Designing a nanobody against a putative Se/S carrier protein-like domain

The target is a putative Se/S carrier protein-like domain-containing protein from Bacillota: MKYNYITFKSVSFAMKAESILKKKGMDYKTIPVPRSISSDCGISIRFKKEDYKEIEFLLKGVYEKIYLDLEIK

The starting nanobody, numbered sequentially rather than by an antibody scheme, is: QVQLVESGGGSVQAGGSLRLSCAASGNTSSLKTMGWFRQGPGKEREGVASINIKYGSTYYTDSVKGRFTISQDNAKNTIYLQMNSLKPEDTAMYFCAGTSIGIIGIIRASDYDYWGRGTQVTVSS

Predicted starting complex, target first:
Amino acid sequence: MKYNYITFKSVSFAMKAESILKKKGMDYKTIPVPRSISSDCGISIRFKKEDYKEIEFLLKGVYEKIYLDLEIK
Amino acid sequence: QVQLVESGGGSVQAGGSLRLSCAASGNTSSLKTMGWFRQGPGKEREGVASINIKYGSTYYTDSVKGRFTISQDNAKNTIYLQMNSLKPEDTAMYFCAGTSIGIIGIIRASDYDYWGRGTQVTVSS
């Protein structure tokens, strides 16, 4: 299965991102960073592919990286 | 196996422009993100610009925003770097890089698996 993930520099940034997405009513899940991804913060956000453009815009300056169509074993 | 070949480097005076090209060959369908890195004399290699091949999203390091533009021609498996308003501090060996992971955001060399041999850009004052 392929999924989309957002990673952050810190827990502060991850919490800010979740707050923004919750307020906008976006469909997301807060999950541990998958093992195949390297991140300083152990928290990631998983989201639906069709929401990518809006999420990138909303989280500009908040996200560190966005991984698209990442396959996890 | 993917091979990346850069071209378009050279010498220009400050304020000038150059356009770099990077042609990909081999198993190019595996490339999900491509980008440009540079390494100046005595400096570490730094990310410059990246493009997600499927979605077309671009990302730039702050020092080149508004001056450099990354683009792609998917029919030719080629990306470009249009460099305008060049400054002496842009002098570096420029490398094309690629990865099988779709990424948007900070451009880190550790995320990239395939590398070109580089093309030199020299900007004189």

All structures and binding changes described here are computational predictions, not experimental observations.

Design 1. The mutation G102S adds a small side chain in CDR3, where the glycine forms a backbone hydrogen bond with target L68. Predicted affinity increases. Serine keeps that bond and also packs against L68, while binder R108 gains a salt bridge to target D40. The side chain probably adds useful contact and may steady the loop. This becomes the working design.

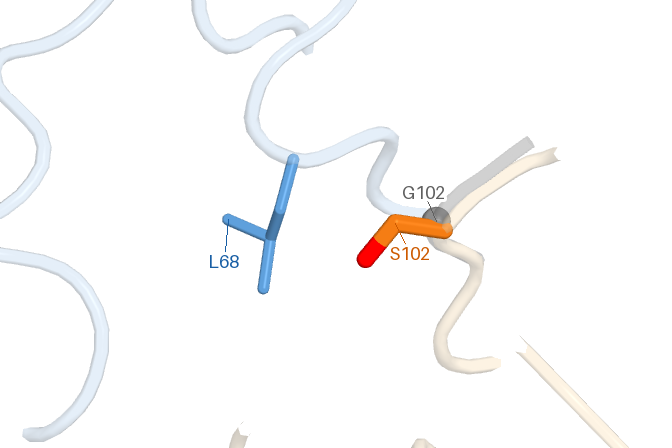
G102S beside target L68, with the old residue in gray, the new one in orange and target residues in blue. Only one of the repeated predictions is pictured each time, with dashes for its possible hydrogen bonds; the text goes by what most predictions agree on, which may be fewer bonds.

Design 2. G105R replaces a CDR3 glycine that only grazes target Y63, E64 and K65. Predicted binding is much weaker, and no reliable pose emerges. Arginine may be too large for the space, or the loop may need glycine's backbone freedom. G105 stays.

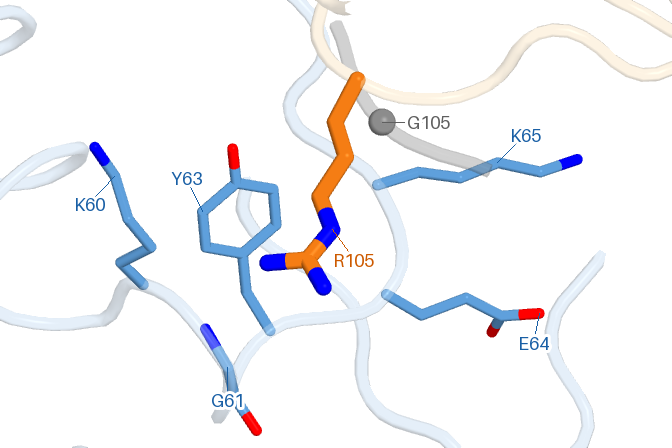
G105R with target K60, G61, Y63, E64 and K65.

Design 3. I106F changes a CDR3 residue that makes a backbone hydrogen bond to target E64 and packs against E64 and K65. The result is superior by the score. Phenylalanine keeps both interactions with E64 but loses the packing on K65, and binder Y55 gains a hydrogen bond to target K49. These contacts offer no clear explanation for the gain. The working design now carries G102S/I106F.

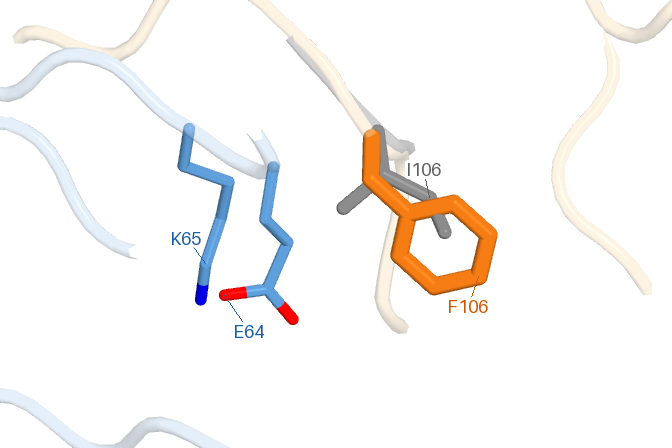
I106F with target E64 and K65.

Design 4. S102V puts a branched, nonpolar side chain in place of the serine that packs on target L68 and bonds to its backbone. It is strongly disfavored by the calculation. Valine keeps both contacts, and binder I101 and I104 gain packing on target L70 and L68, respectively, so lost contact is not the evident cause. Branching close to the backbone may strain the loop. Serine is retained.

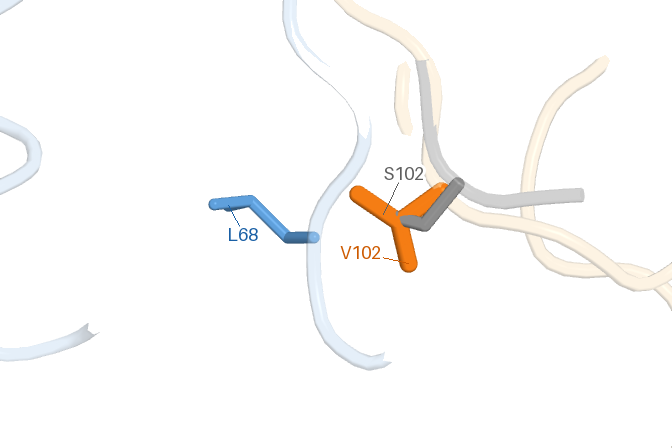
S102V beside target L68.

Design 5. I104V removes one carbon from a CDR3 residue that packs on target Y52 and shares a backbone hydrogen bond with target I66. Predicted affinity is essentially unchanged. Valine preserves both interactions, suggesting that the extra carbon contributes little. The working design keeps I104.

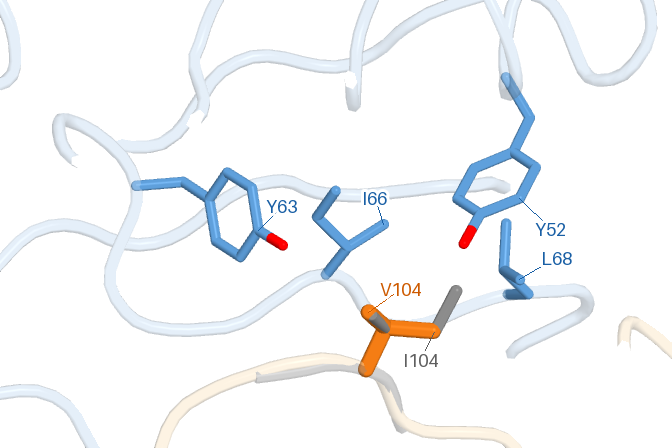
I104V with target Y52, Y63, I66 and L68.

Design 6. Y55K alters a CDR2 tyrosine that packs against target K49, Y52 and L68 and hydrogen-bonds to K49 and D69. Predicted affinity decreases sharply, and the complex cannot be modelled with confidence. Lysine lacks the flat ring that covers this patch, and it would probably bring a positive charge close to target K49. The mutation is dropped.

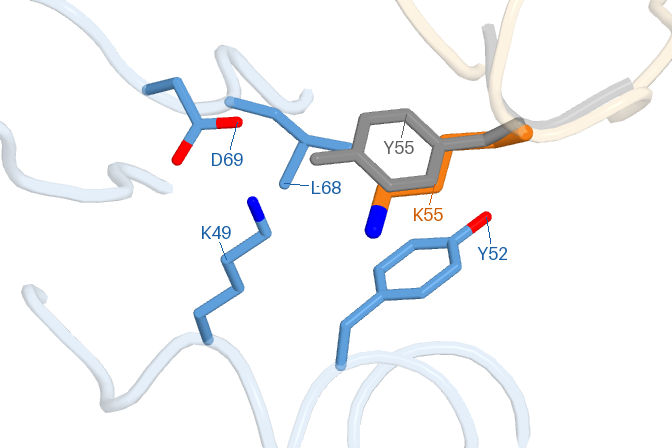
Y55K with target K49, Y52, L68 and D69.

Design 7. S102G restores the original glycine, now with F106 present, at the position that packs on and hydrogen-bonds to target L68. This design is far inferior by the score. The backbone bond survives, but residue 102 no longer packs on L68. New contacts elsewhere, a salt bridge from binder K54 to target D69 and packing of binder I104 on L68, do not compensate. The reversal supports a real contribution from serine, which stays.

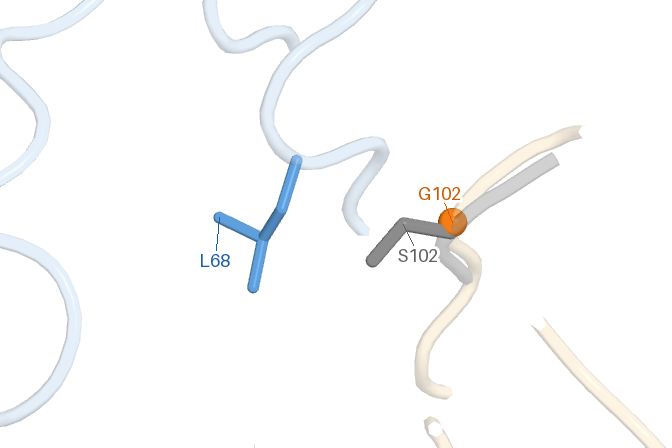
S102G beside target L68.

Design 8. F106Q/R108N changes two CDR3 residues. F106 packs on target E64 and bonds to its backbone, while R108 forms salt bridges with target D40 and E64 but lies near the like charge of target K65. Predicted binding is stronger. Q106 keeps the E64 contacts, packs on K65 and hydrogen-bonds to target K9. N108 gives up the salt bridges but packs against K65 and hydrogen-bonds to it. Elsewhere, binder Y59 gains packing on target Y63, and binder Y55 loses its bond to K49. Neutral amides plausibly suit these lysines because they accept hydrogen bonds without charge repulsion, although neither mutation can be credited alone. Both enter the working design, alongside S102.

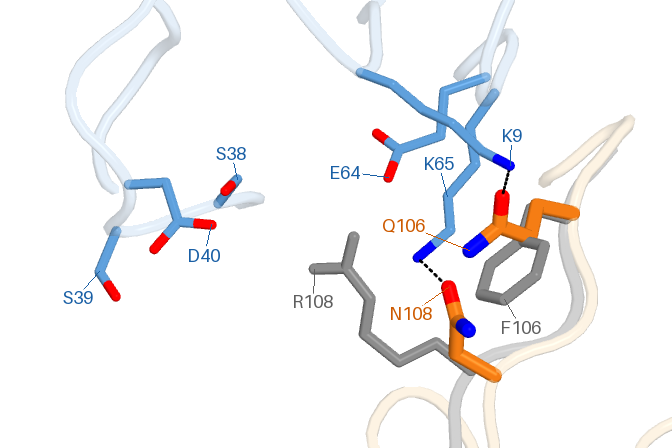
F106Q/R108N with target K9, S38, S39, D40, E64 and K65.

Design 9. T58I/D111L pairs a mutation in CDR2, where T58 has no stable target contact, with one in CDR3, where D111 forms a salt bridge with target K65. The calculation strongly disfavors the pair and yields no dependable pose. Leucine cannot make the salt bridge, which is a likely cause, but an effect of T58I cannot be excluded. Neither is kept.

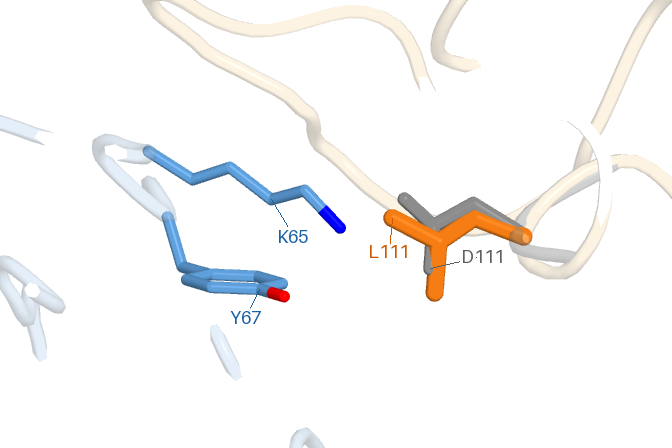
D111L with target K65 and Y67, the variant superimposed on the earlier design's pose.

Design 10. Y55R replaces the tyrosine that, in the current working design, packs on target K49, Y52, L68 and D69 and hydrogen-bonds to D69. Predicted binding is far weaker. Arginine still lies against Y52 and L68, but it loses the D69 bond and sits near the positive charge of K49. Binder Y59 also leaves target Y63. Binder I101 gains packing on target L70, and binder D111 a hydrogen bond to target Y67, yet the losses and the repulsion apparently outweigh these. Y55 stays.

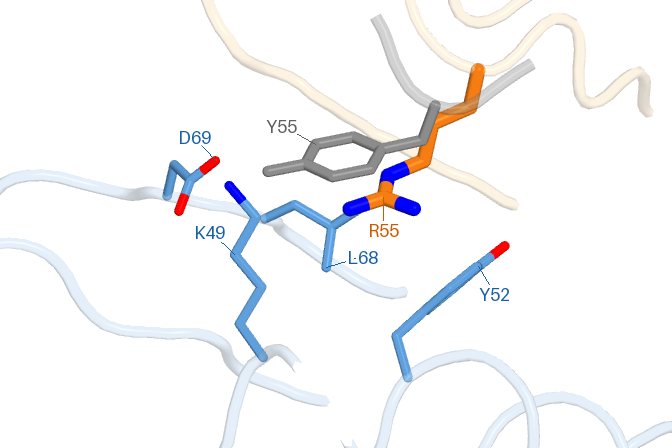
Y55R with target K49, Y52, L68 and D69.

Design 11. G105A adds just a methyl group to the glycine that lightly brushes target Y63, E64 and K65. Predicted affinity decreases steeply, with no trustworthy pose. Since alanine fares as poorly as arginine, the position probably has no room for a side chain or needs a backbone conformation that only glycine readily adopts. Glycine is retained.

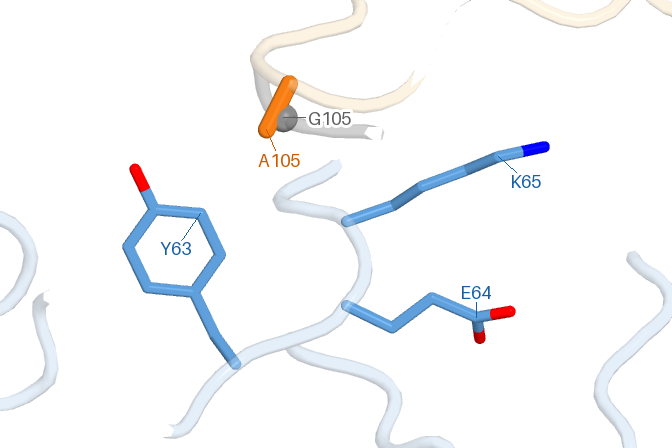
G105A with target Y63, E64 and K65.

Design 12. I104V is tried in the newer working design, where I104 packs on target L68 and keeps its backbone bond to target I66. The two designs are about equal by the score. Valine holds the backbone bond and packs on target Y63 instead, while binder S57 gains a hydrogen bond to target Y52. Either branched side chain appears adequate here, and I104 is left in place.

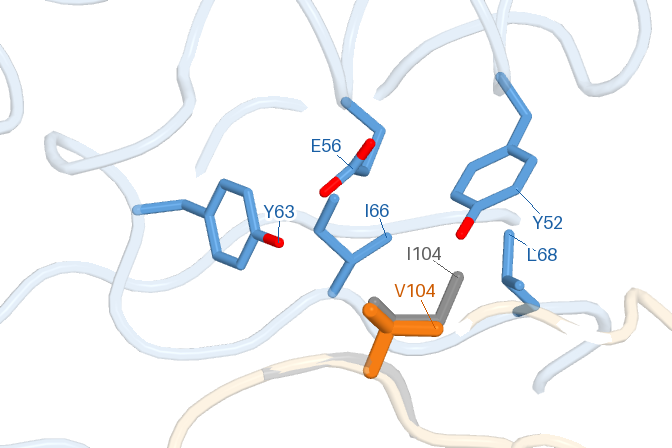
I104V with target Y52, E56, Y63, I66 and L68.

Design 13. Y55F/D111G removes the tyrosine hydroxyl near target D69 and the carboxylate that pairs with target K65. The combination is greatly inferior by the score. F55 packs only on target Y52 and L68, with no bond to D69, and G111 makes no lasting contact. The binder also loses the hydrogen bonds from Q106 to target K9 and from N108 to K65, as well as the packing of Y59 on target Y63. Polar anchors seem to be weakened in both loops, but the blame cannot be divided between the mutations. Both are discarded.

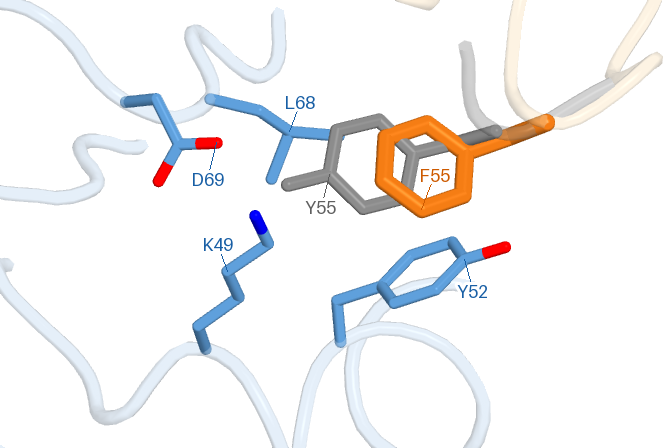
Y55F with target K49, Y52, L68 and D69.

Design 14. Y55D puts a short acidic side chain in place of the ring that spans target K49, Y52, L68 and D69. Predicted affinity decreases greatly. Aspartate makes only slight contact with Y52 and L68 and forms no salt bridge to K49. Binder Y59 loses its packing on target Y63, although binder S57 gains a bond to Y52. Aspartate is probably too small and polar for the patch, and target D69 may repel it. The working design is unchanged.

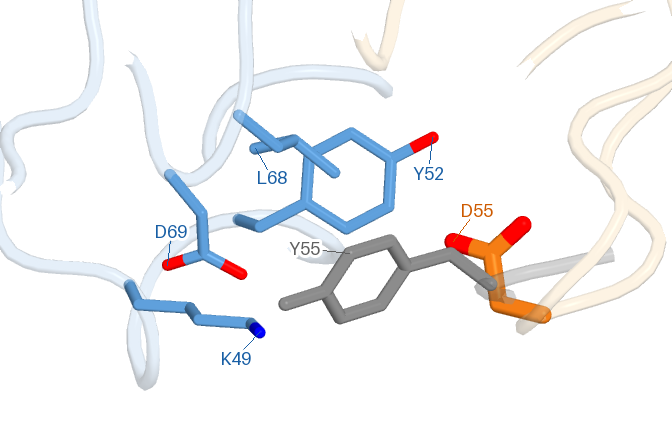
Y55D with target K49, Y52, L68 and D69.

Design 15. S102R introduces a long, charged side chain where serine packs on target L68 and bonds to its backbone. Predicted binding is weaker, though the drop is smaller than with valine or glycine. Arginine keeps both contacts, binder Y55 regains its bond to target K49, and binder K54 is no longer close to that like charge. The contacts therefore do not account for the decline. S102 stays.

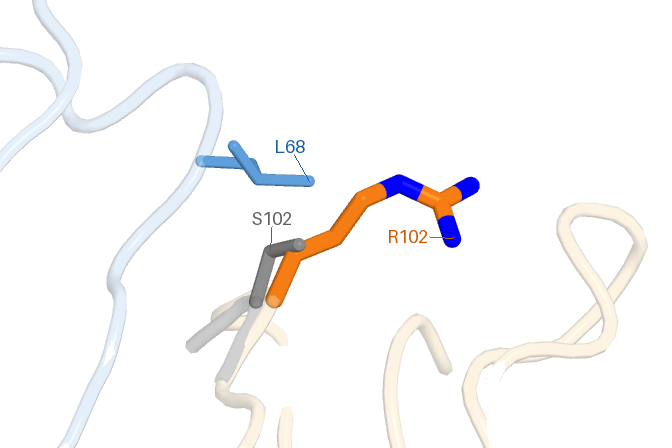
S102R beside target L68.

Design 16. D111N exchanges the aspartate that pairs with target K65 for a neutral amide of nearly the same shape. It is heavily disfavored by the calculation, and no convincing pose is found. Because this single mutation removes the charge while preserving size, it suggests that the salt bridge itself matters. D111 is retained.

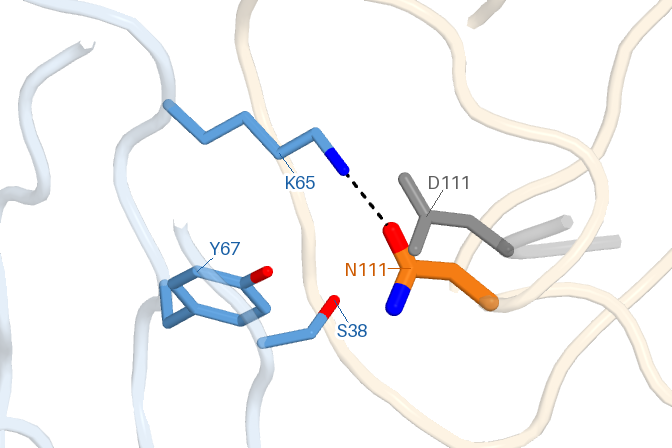
D111N with target S38, K65 and Y67.

Design 17. Y55H substitutes a smaller aromatic ring for the tyrosine that contacts target K49, Y52, L68 and D69. Predicted affinity decreases, but less than with lysine, arginine or aspartate. Histidine packs on Y52 and L68 without contacting K49 or D69, and binder Y59 loses its contact with target Y63. A ring probably preserves part of the fit, while tyrosine's length and hydroxyl supply the rest. Tyrosine stays.

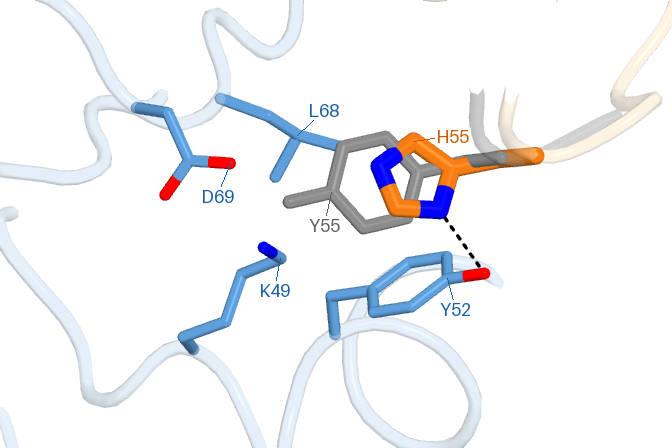
Y55H with target K49, Y52, L68 and D69.

Design 18. D111Q places a longer neutral amide at the site of the salt bridge to target K65. The design is inferior by the score, though less so than D111N. Glutamine packs on K65 and hydrogen-bonds to target Y67, while binder Q106 loses its bond to target K9. The added reach seems to offset only part of the lost charge pairing, and the mutation is not adopted.

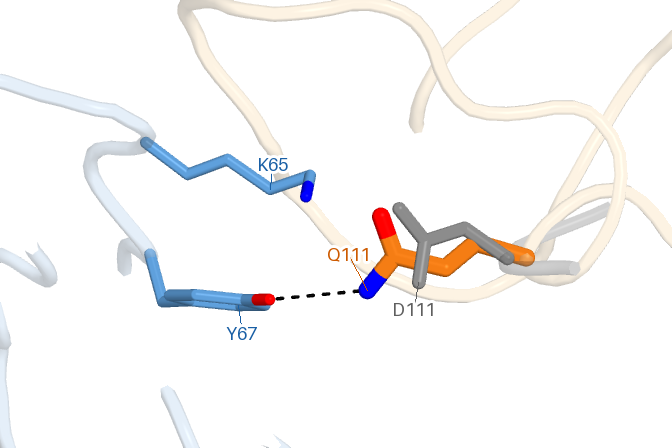
D111Q with target K65 and Y67.

The best design overall is design 8, which differs from the start by G102S/I106Q/R108N. Its predicted binding is much stronger than that of the starting nanobody, and its interface is modelled with confidence.

Its sequence is: QVQLVESGGGSVQAGGSLRLSCAASGNTSSLKTMGWFRQGPGKEREGVASINIKYGSTYYTDSVKGRFTISQDNAKNTIYLQMNSLKPEDTAMYFCAGTSISIIGQINASDYDYWGRGTQVTVSS

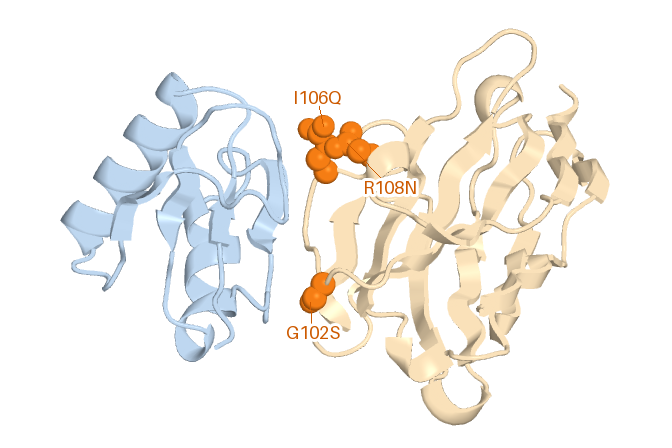
The whole final complex, with the target in pale blue, the binder in pale orange and the side chains that differ from the start as orange spheres.

The predictions favor a binder whose CDR3 runs along the target strand from E64 to Y67 and on to L68, with backbone hydrogen bonds from binder positions 102, 104 and 106. Binder I101 and I103, which were never varied, pack on target Y67. Serine is preferred at binder position 102 over glycine, valine and arginine. Position 104 accepts isoleucine or valine, whereas position 105 calls for glycine, with even alanine strongly disfavored.

Around target K65 and K9, the calculation favors a negatively charged aspartate at binder position 111 together with the neutral amides Q106 and N108, which were tested only as a pair. In CDR2, it favors tyrosine at position 55, large enough to cover target Y52 and L68 and able to hydrogen-bond to D69. The main changes to avoid, by these predictions, are a charged residue or smaller ring at 55, a side chain at 105, and loss of the negative charge at 111.